The target is a DUF1737 domain-containing protein from Liquorilactobacillus.

Target sequence: MENIIFTLEFDSDQSNETTNEYLAKGWQLLHVGQKSYIDSSGNLLCNTSYVIGATQQVYDAWKKEQLQLRQTALRVKDFVISNDNGNF

Starting nanobody binder, numbered sequentially along the chain: QVQLQESGGGLVQAGGSLRLSCTTSGFTSSIIILSWFRQAPGEEREFVGAIGKSNGRTDYADSVKGRFTISRDNAKNTFYLQMNSLKTEDTAVYYCAAIARLGSRLTLPNLILYWGQGTQVTVSS

Predicted complex (target, then binder):
Amino acid sequence: MENIIFTLEFDSDQSNETTNEYLAKGWQLLHVGQKSYIDSSGNLLCNTSYVIGATQQVYDAWKKEQLQLRQTALRVKDFVISNDNGNF
Amino acid sequence: QVQLQESGGGLVQAGGSLRLSCTTSGFTSSIIILSWFRQAPGEEREFVGAIGKSNGRTDYADSVKGRFTISRDNAKNTFYLQMNSLKTEDTAVYYCAAIARLGSRLTLPNLILYWGQGTQVTVSS
Repeated sequence: MENIIFTLEFDSDQSNETTNEYLAKGWQLLHVGQKSYIDSSGNLLCNTSYVIGATQQVYDAWKKEQLQLRQTALRVKDFVISNDNGNF
Repeated sequence: QVQLQESGGGLVQAGGSLRLSCTTSGFTSSIIILSWFRQAPGEEREFVGAIGKSNGRTDYADSVKGRFTISRDNAKNTFYLQMNSLKTEDTAVYYCAAIARLGSRLTLPNLILYWGQGTQVTVSS
């Protein structure tokens, strides 16, 4: 296995599709598991969790892209002051 | 995955107008920013403008400000670039692009960029 230096975990409804997008960009699937929690009503809820990893080269490309995308997103928020929950 | 398809390119006289469309499909609920880029032969791809999908805010490159307008129709998963007062220097392949946010409870949101195939716009004198 190549030296993995960074990992991401996806555990939402779209996690399979998200994982596939990252695998296509050179990330490696490290783990598929299950995470559970108990909601306020006492119900047990479970999600599939995917852990992917990046080598230094894959991580560097991803980090550069993330910075560029955040700058683009800021252009539309910087144009008008907003508190619309546009968490990146 | 998100797919993008541009349409509406073509040949137009200087001073004229053209409206480009970009139809999004697939996992469109993840899209947060819709944008247009262009690339003239021998040049780098250039930002034209962007619109926030949920908030409708726009920003434009200075070279097109006042002439180009981005709008959206979220119900049709389509957004538009209205180009007015076209100049020969606007000749380029125009690309639509989508920035999608992929959520994580434990890390900052992860962003993915999707590109369309491009549509040629040619402005003749």

All structures and binding effects here are computed estimates, untested at the bench.

Are p.Pro109Lys and p.Asn110Asp, in CDR3, likely to make the binder stickier? The starting design has no reliable pose, so its contacts are unknown.

Prediction: Yes, likely far stickier, and this candidate becomes the current lead. Both new residues pack against target Phe10, and Lys109 hydrogen-bonds to the target's Glu9 backbone and Tyr22. Removing proline may free the loop to fit.

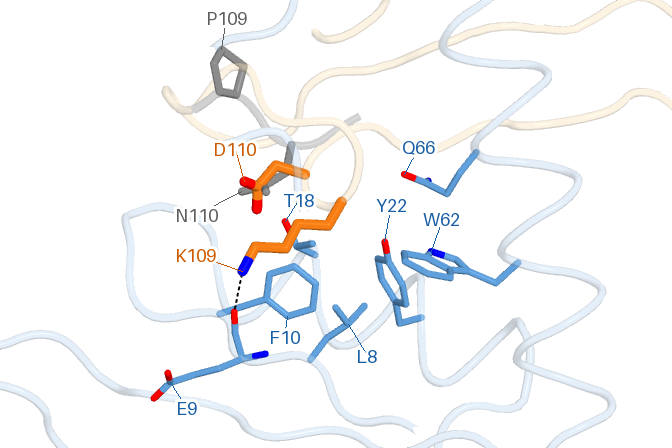
Replacements p.Pro109Lys and p.Asn110Asp near target Glu9, Phe10 and Tyr22, with the old binder overlaid on the new pose (old side chains gray, new orange, target blue). Only one of the repeated predictions is pictured each time, with dashes for its possible hydrogen bonds; some don't hold up in repeat predictions, and the text doesn't count them.

Is the binder predicted to bind better with p.Ser104Asn and p.Ile112Gln? In CDR3, Ser104 hydrogen-bonds to target Asp13, and Ile112 rests against target Glu21 and Tyr22.

Prediction: No, far worse. No convincing pose emerges. Polar glutamine may suit the aromatic contact poorly, or asparagine may disrupt serine's bonds.

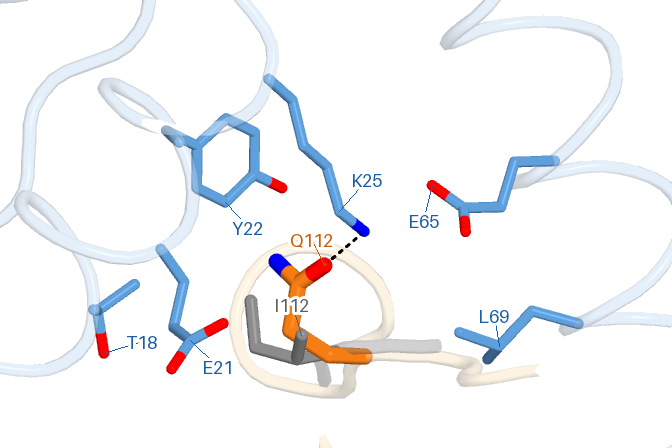
Replacement p.Ile112Gln beside target Glu21 and Tyr22.

Do p.Asp59Glu and p.Ile112Leu leave predicted affinity intact? Asp59, in CDR2, forms a salt bridge with target Arg75, while Ile112 touches target Glu21 and Tyr22.

Prediction: No, affinity drops. Leu112 keeps both partners, but Glu59 touches Arg75 without the bridge, suggesting that reach matters as well as charge.

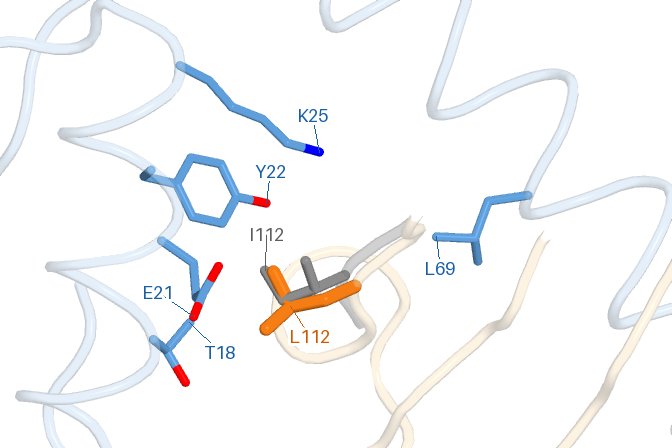
Replacement p.Ile112Leu beside target Glu21 and Tyr22.

What happens to modeled binding with p.Thr107Val, p.Ile112Lys and p.Leu113Ser in CDR3? Thr107 grazes target Ser82, Ile112 meets target Glu21 and Tyr22, and Leu113 packs against target Glu65 and Leu69.

Prediction: Binding gets weaker. Val107 packs against Ser82, but Ser113 hardly reaches its partners. Lys112 bridges to Glu21, loses Tyr22 and approaches target Lys25. Lost packing and repulsion may outweigh the new salt bridge.

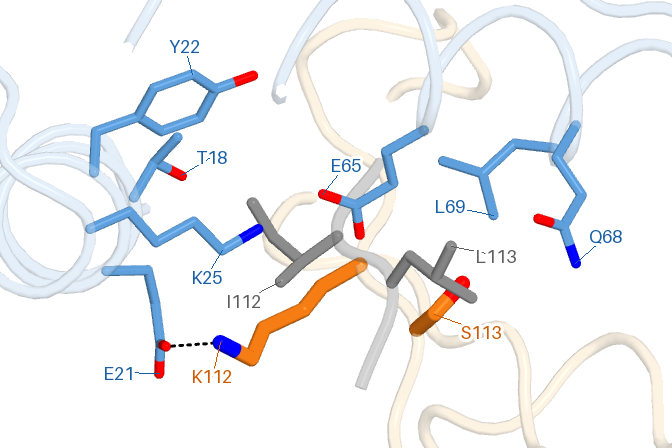
Replacements p.Ile112Lys and p.Leu113Ser near target Glu21, Lys25 and Leu69.

How does a candidate with p.Thr107Ser and p.Lys109Glu compare with the current lead? Thr107 skims target Ser82, and Lys109 contacts target Glu9, Phe10 and Tyr22.

Prediction: It falls short. Ser107 has no lasting contact. Glu109 keeps Tyr22 but shifts to target Leu8 and Trp62, perhaps because its side chain cannot donate a hydrogen bond to Glu9's backbone.

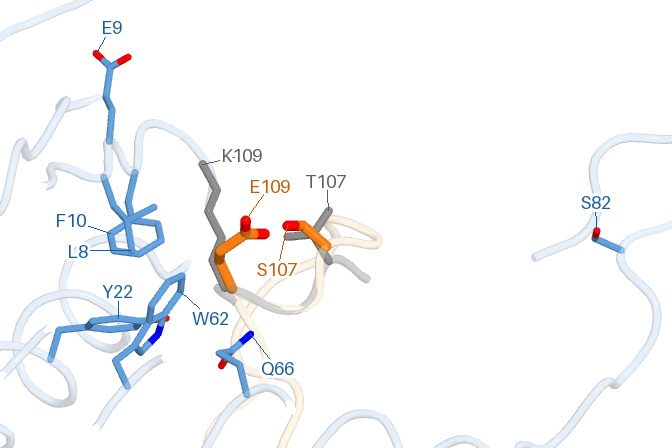
Replacements p.Thr107Ser and p.Lys109Glu near target Glu9, Trp62 and Ser82.

Are p.Ala50Ile and p.Asp59Ile, in CDR2, likely to make the binder stickier? Ala50 brushes target Thr72 and Val76, and Asp59 pairs with target Arg75.

Prediction: No, likely far less sticky. The pose becomes uncertain. Isoleucine cannot form the salt bridge, and added bulk at 50 may crowd the target helix.

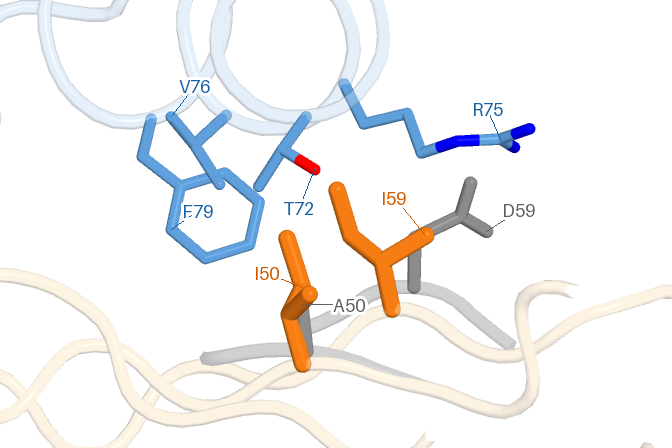
Replacements p.Ala50Ile and p.Asp59Ile near target Thr72, Arg75 and Val76.

Is the binder expected to bind better with p.Gly52Leu and p.Ile112Val? Gly52, in CDR2, lightly touches target Val76 and Asp78, while Ile112 spans target Glu21 and Tyr22.

Prediction: No, worse. Leu52 packs against both neighbors, but Val112 loses Tyr22. Valine may be too short, though hydrogen bonds also shift elsewhere.

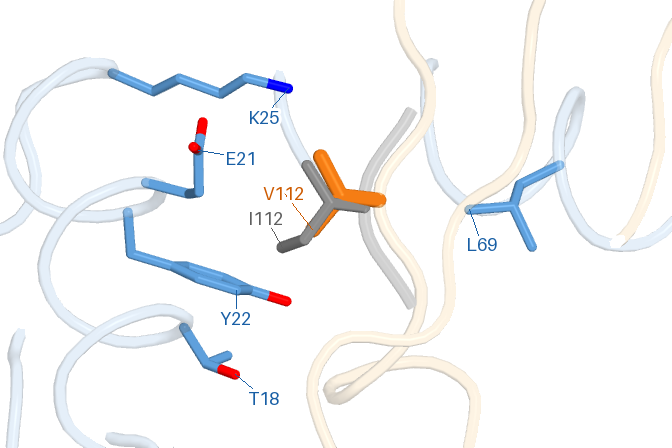
Replacement p.Ile112Val beside target Glu21 and Tyr22.

Do p.Leu108Phe and p.Leu111Met, in CDR3, leave computed affinity intact? Leu108 lies against target Arg70 and Phe88, and Leu111 against target Leu69 and Ile81.

Prediction: Affinity actually increases, making this the current lead. Phe108 contacts target Leu69, Arg70, Leu74 and Ile81, while Met111 keeps Leu69. The larger ring plausibly fills this mostly hydrophobic patch better.

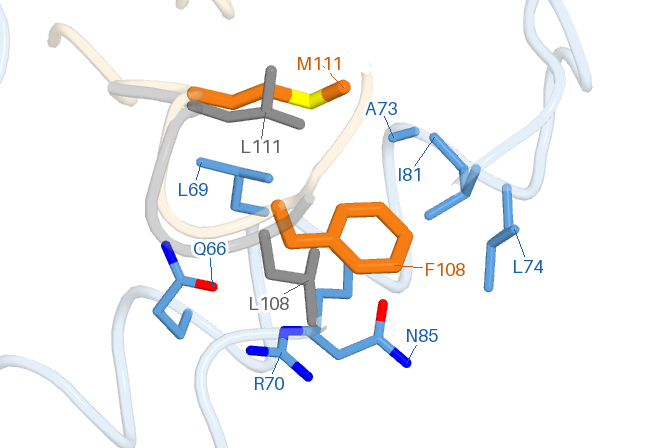
Replacements p.Leu108Phe and p.Leu111Met among target Leu69, Arg70, Leu74 and Ile81.

What happens if we go with p.Lys53His and p.Arg57Ile in CDR2? Lys53 grazes target Asp78, and Arg57 leans on target Val76.

Prediction: Binding is roughly unchanged, so the current lead stays. His53 makes no stable contact and Ile57 only brushes Val76. These side chains may contribute little, or contacts gained elsewhere may compensate.

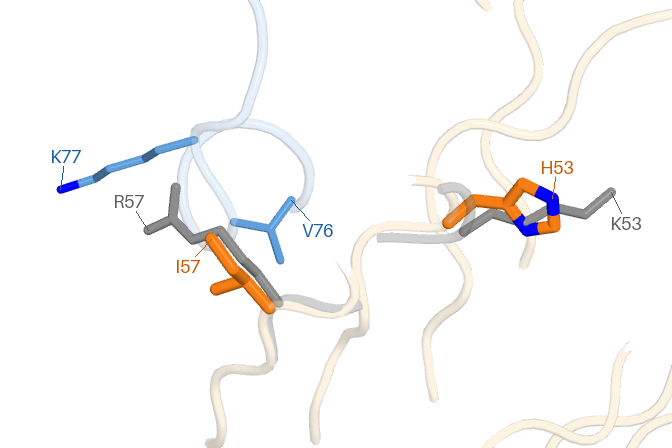
Replacements p.Lys53His and p.Arg57Ile near target Val76 and Lys77.

How does a candidate with p.Ile33Val, p.Ile51Phe and p.Arg105Gln, one per CDR, compare? Ile33 packs against target Ala73 and Val76, Ile51 skims Val76, and Arg105 bonds with target Asp11 and Ser12.

Prediction: It closely matches the current lead and is not kept. Val33 retains Val76, Phe51 still skims it, and Gln105 merely touches Ser12. The lost salt bridge to Asp11 seems dispensable.

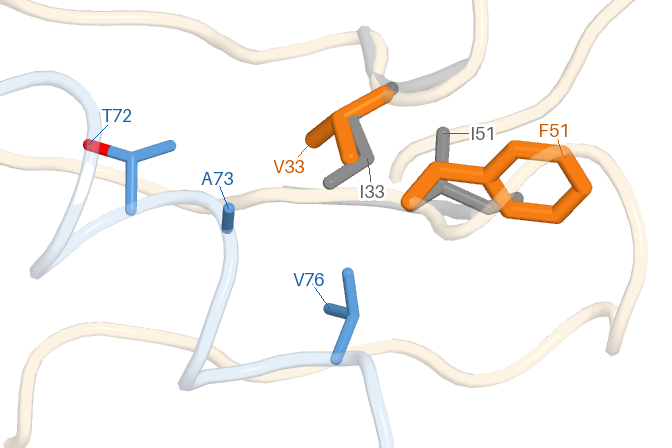
Replacements p.Ile33Val and p.Ile51Phe near target Ala73 and Val76.

Are p.Ile33Leu, p.Ser35Tyr and p.Phe108His likely to make the binder stickier? In CDR1, Ile33 meets target Ala73 and Val76, and Ser35 grazes target Thr72. Phe108 occupies the hydrophobic patch.

Prediction: No, likely far less sticky. No dependable pose remains. Histidine may be too polar for the patch, or tyrosine too large at 35.

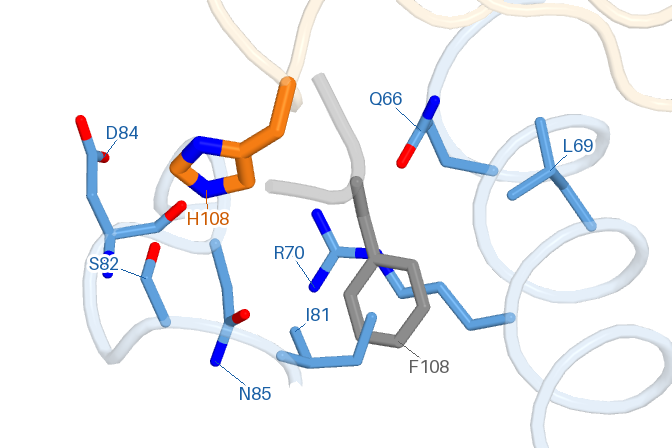
Replacement p.Phe108His, overlaid on the earlier pose, near target Leu69, Arg70 and Ile81.

Is the binder predicted to bind better with p.Phe108Leu and p.Lys109Pro? Besides packing, Phe108 hydrogen-bonds through its backbone to target Gln66, and Lys109 bonds to target Glu9 and Tyr22.

Prediction: No, far worse. Leu108 moves to target Trp62 and Gln66, and Pro109 touches only target Phe10. Those hydrogen bonds all vanish, probably in part because proline has no donor.

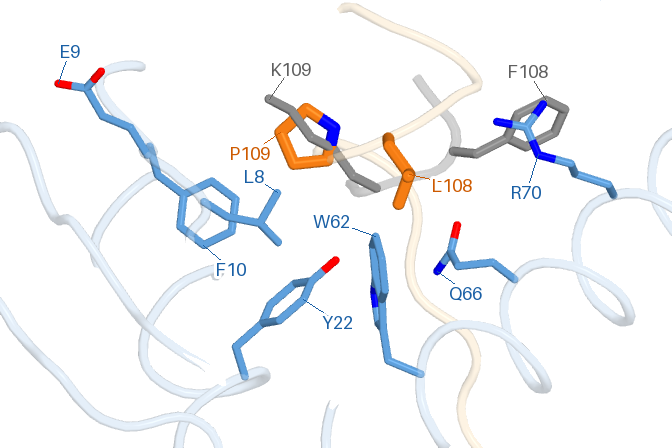
Replacements p.Phe108Leu and p.Lys109Pro near target Phe10, Trp62 and Gln66.

Do p.Lys109Pro and p.Met111Leu leave predicted affinity intact? Lys109 engages target Glu9, Phe10 and Tyr22, and Met111 touches target Leu69.

Prediction: No, affinity drops sharply. The binder cannot be placed reliably. Proline is the likelier cause, since an earlier lead accommodates Leu111.

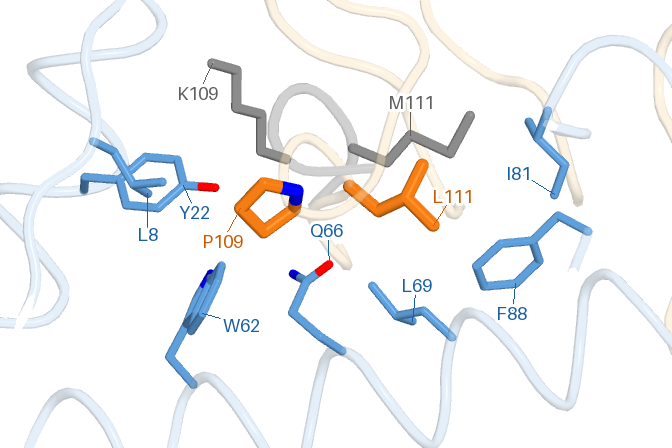
Replacements p.Lys109Pro and p.Met111Leu near target Tyr22 and Leu69.

What happens with p.Ile99Gln and p.Phe108Asn? Ile99, in CDR3, sits against target Leu69, Thr72 and Ala73, next to the patch under Phe108.

Prediction: Binding gets much weaker. There is no trustworthy pose, plausibly because two polar amides replace the groups covering a largely nonpolar surface.

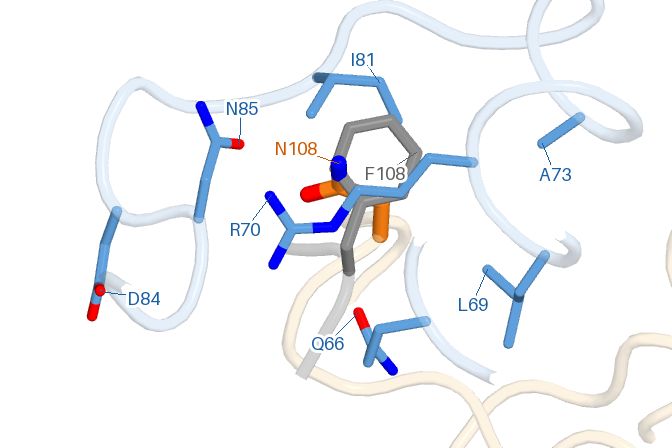
Replacement p.Phe108Asn, overlaid on the earlier pose, near target Leu69, Arg70 and Ile81.

How does a candidate with p.Phe108Leu and p.Lys109Glu compare? Phe108 covers the patch around target Arg70, and Lys109 bonds to the target's Glu9 backbone.

Prediction: It falls far short of the current lead. Leu108 keeps only Arg70, and Glu109 holds target Phe10 and Tyr22 but loses Glu9. Reduced packing and the missing donor probably both contribute.

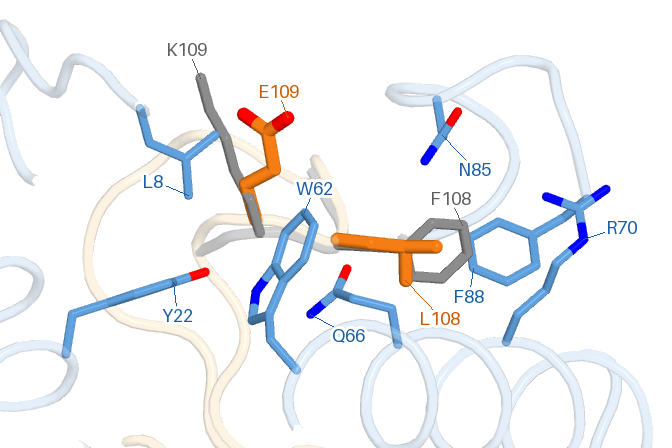
Replacements p.Phe108Leu and p.Lys109Glu near target Tyr22 and Arg70.

Are p.Asn55Leu, p.Arg101Ala and p.Ser104Pro likely to make the binder stickier? Asn55, in CDR2, hydrogen-bonds to target Asp78. In CDR3, Arg101 has no regular partner, and Ser104 bonds to target Asp13.

Prediction: Yes, likely stickier, and this becomes the current lead. Leu55 packs against Asp78 and bonds to it through the binder backbone, Ala101 stays out of contact, and Pro104 rests on target Ser12 and Asp13. Proline may stiffen the loop usefully, but the contacts don't clearly explain the gain.

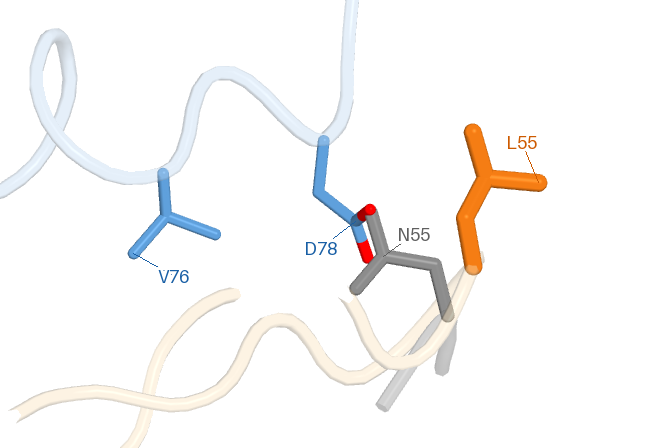
Replacement p.Asn55Leu beside target Val76 and Asp78.

Is the binder expected to bind better with p.Phe108Leu and p.Met111Leu? Phe108 now packs against target Arg70, Leu74, Ile81 and Asn85, and Met111 against target Leu69.

Prediction: No, far worse. Both leucines contact target Gln66 and Arg70, but Leu108 misses Leu74 and Ile81, and binder Leu106 loses its backbone bond to target Ser82. The Phe108 and Met111 pair may position the wider loop.

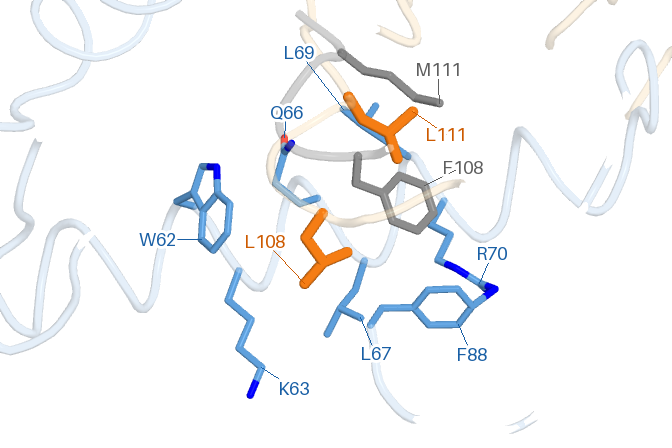
Replacements p.Phe108Leu and p.Met111Leu near target Gln66, Leu69 and Arg70, with the old binder overlaid on the new pose.

Do p.Gly56Leu in CDR2 and p.Leu106Val in CDR3 leave computed affinity intact? Gly56's backbone bonds to target Asp78, and Leu106 engages target Phe79 and Ser82.

Prediction: No, affinity drops. Leu56 loses steady contact, and Val106 only grazes target Val80 and Ile81. Glycine may permit a turn that leucine resists, and valine may lack the reach.

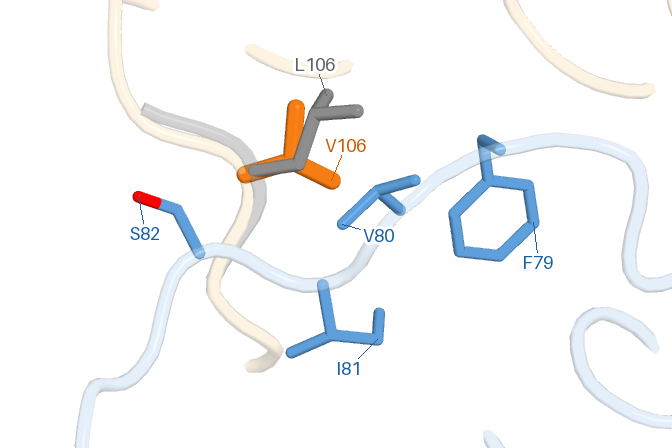
Replacement p.Leu106Val near target Phe79, Val80, Ile81 and Ser82.

The best design overall carries p.Asn55Leu, p.Arg101Ala, p.Ser104Pro, p.Leu108Phe, p.Pro109Lys, p.Asn110Asp and p.Leu111Met. It is predicted to bind far better than the start, with moderate confidence in the modeled interface.

Final sequence: QVQLQESGGGLVQAGGSLRLSCTTSGFTSSIIILSWFRQAPGEEREFVGAIGKSLGRTDYADSVKGRFTISRDNAKNTFYLQMNSLKTEDTAVYYCAAIAALGPRLTFKDMILYWGQGTQVTVSS

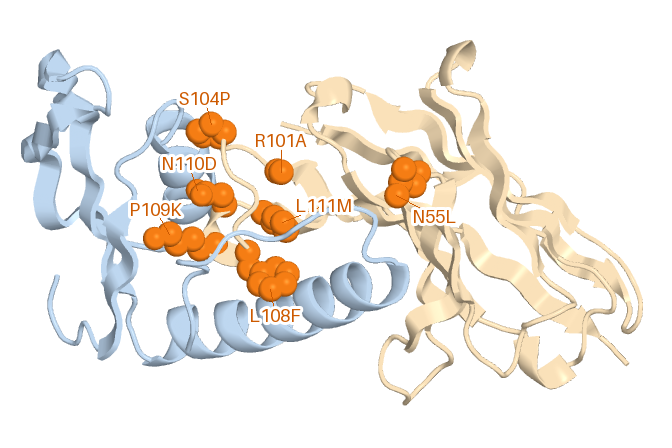
The final complex, with the target pale blue, the binder pale orange and side chains that differ from the start as orange spheres.

Because every candidate combines replacements, lessons about single positions remain inferences. The predictions favor an interface built around CDR3: a large nonpolar ring at 108 against target Arg70, Leu74 and Ile81, paired with Met111, and lysine at 109 donating to the target's Glu9 backbone, alongside Asp110. They also favor keeping the binder's hydrophobic Ile99, Leu106, Ile112 and Leu113. In CDR2, they prefer a short acid at 59 for target Arg75, and a Gly56 turn that offers its backbone to target Asp78.

Binder positions 51, 53, 57 and 105 appear more forgiving. The changes to avoid, on these predictions, are proline or glutamate at 109, smaller or polar residues at 108, and even conservative replacements at 59 and 112.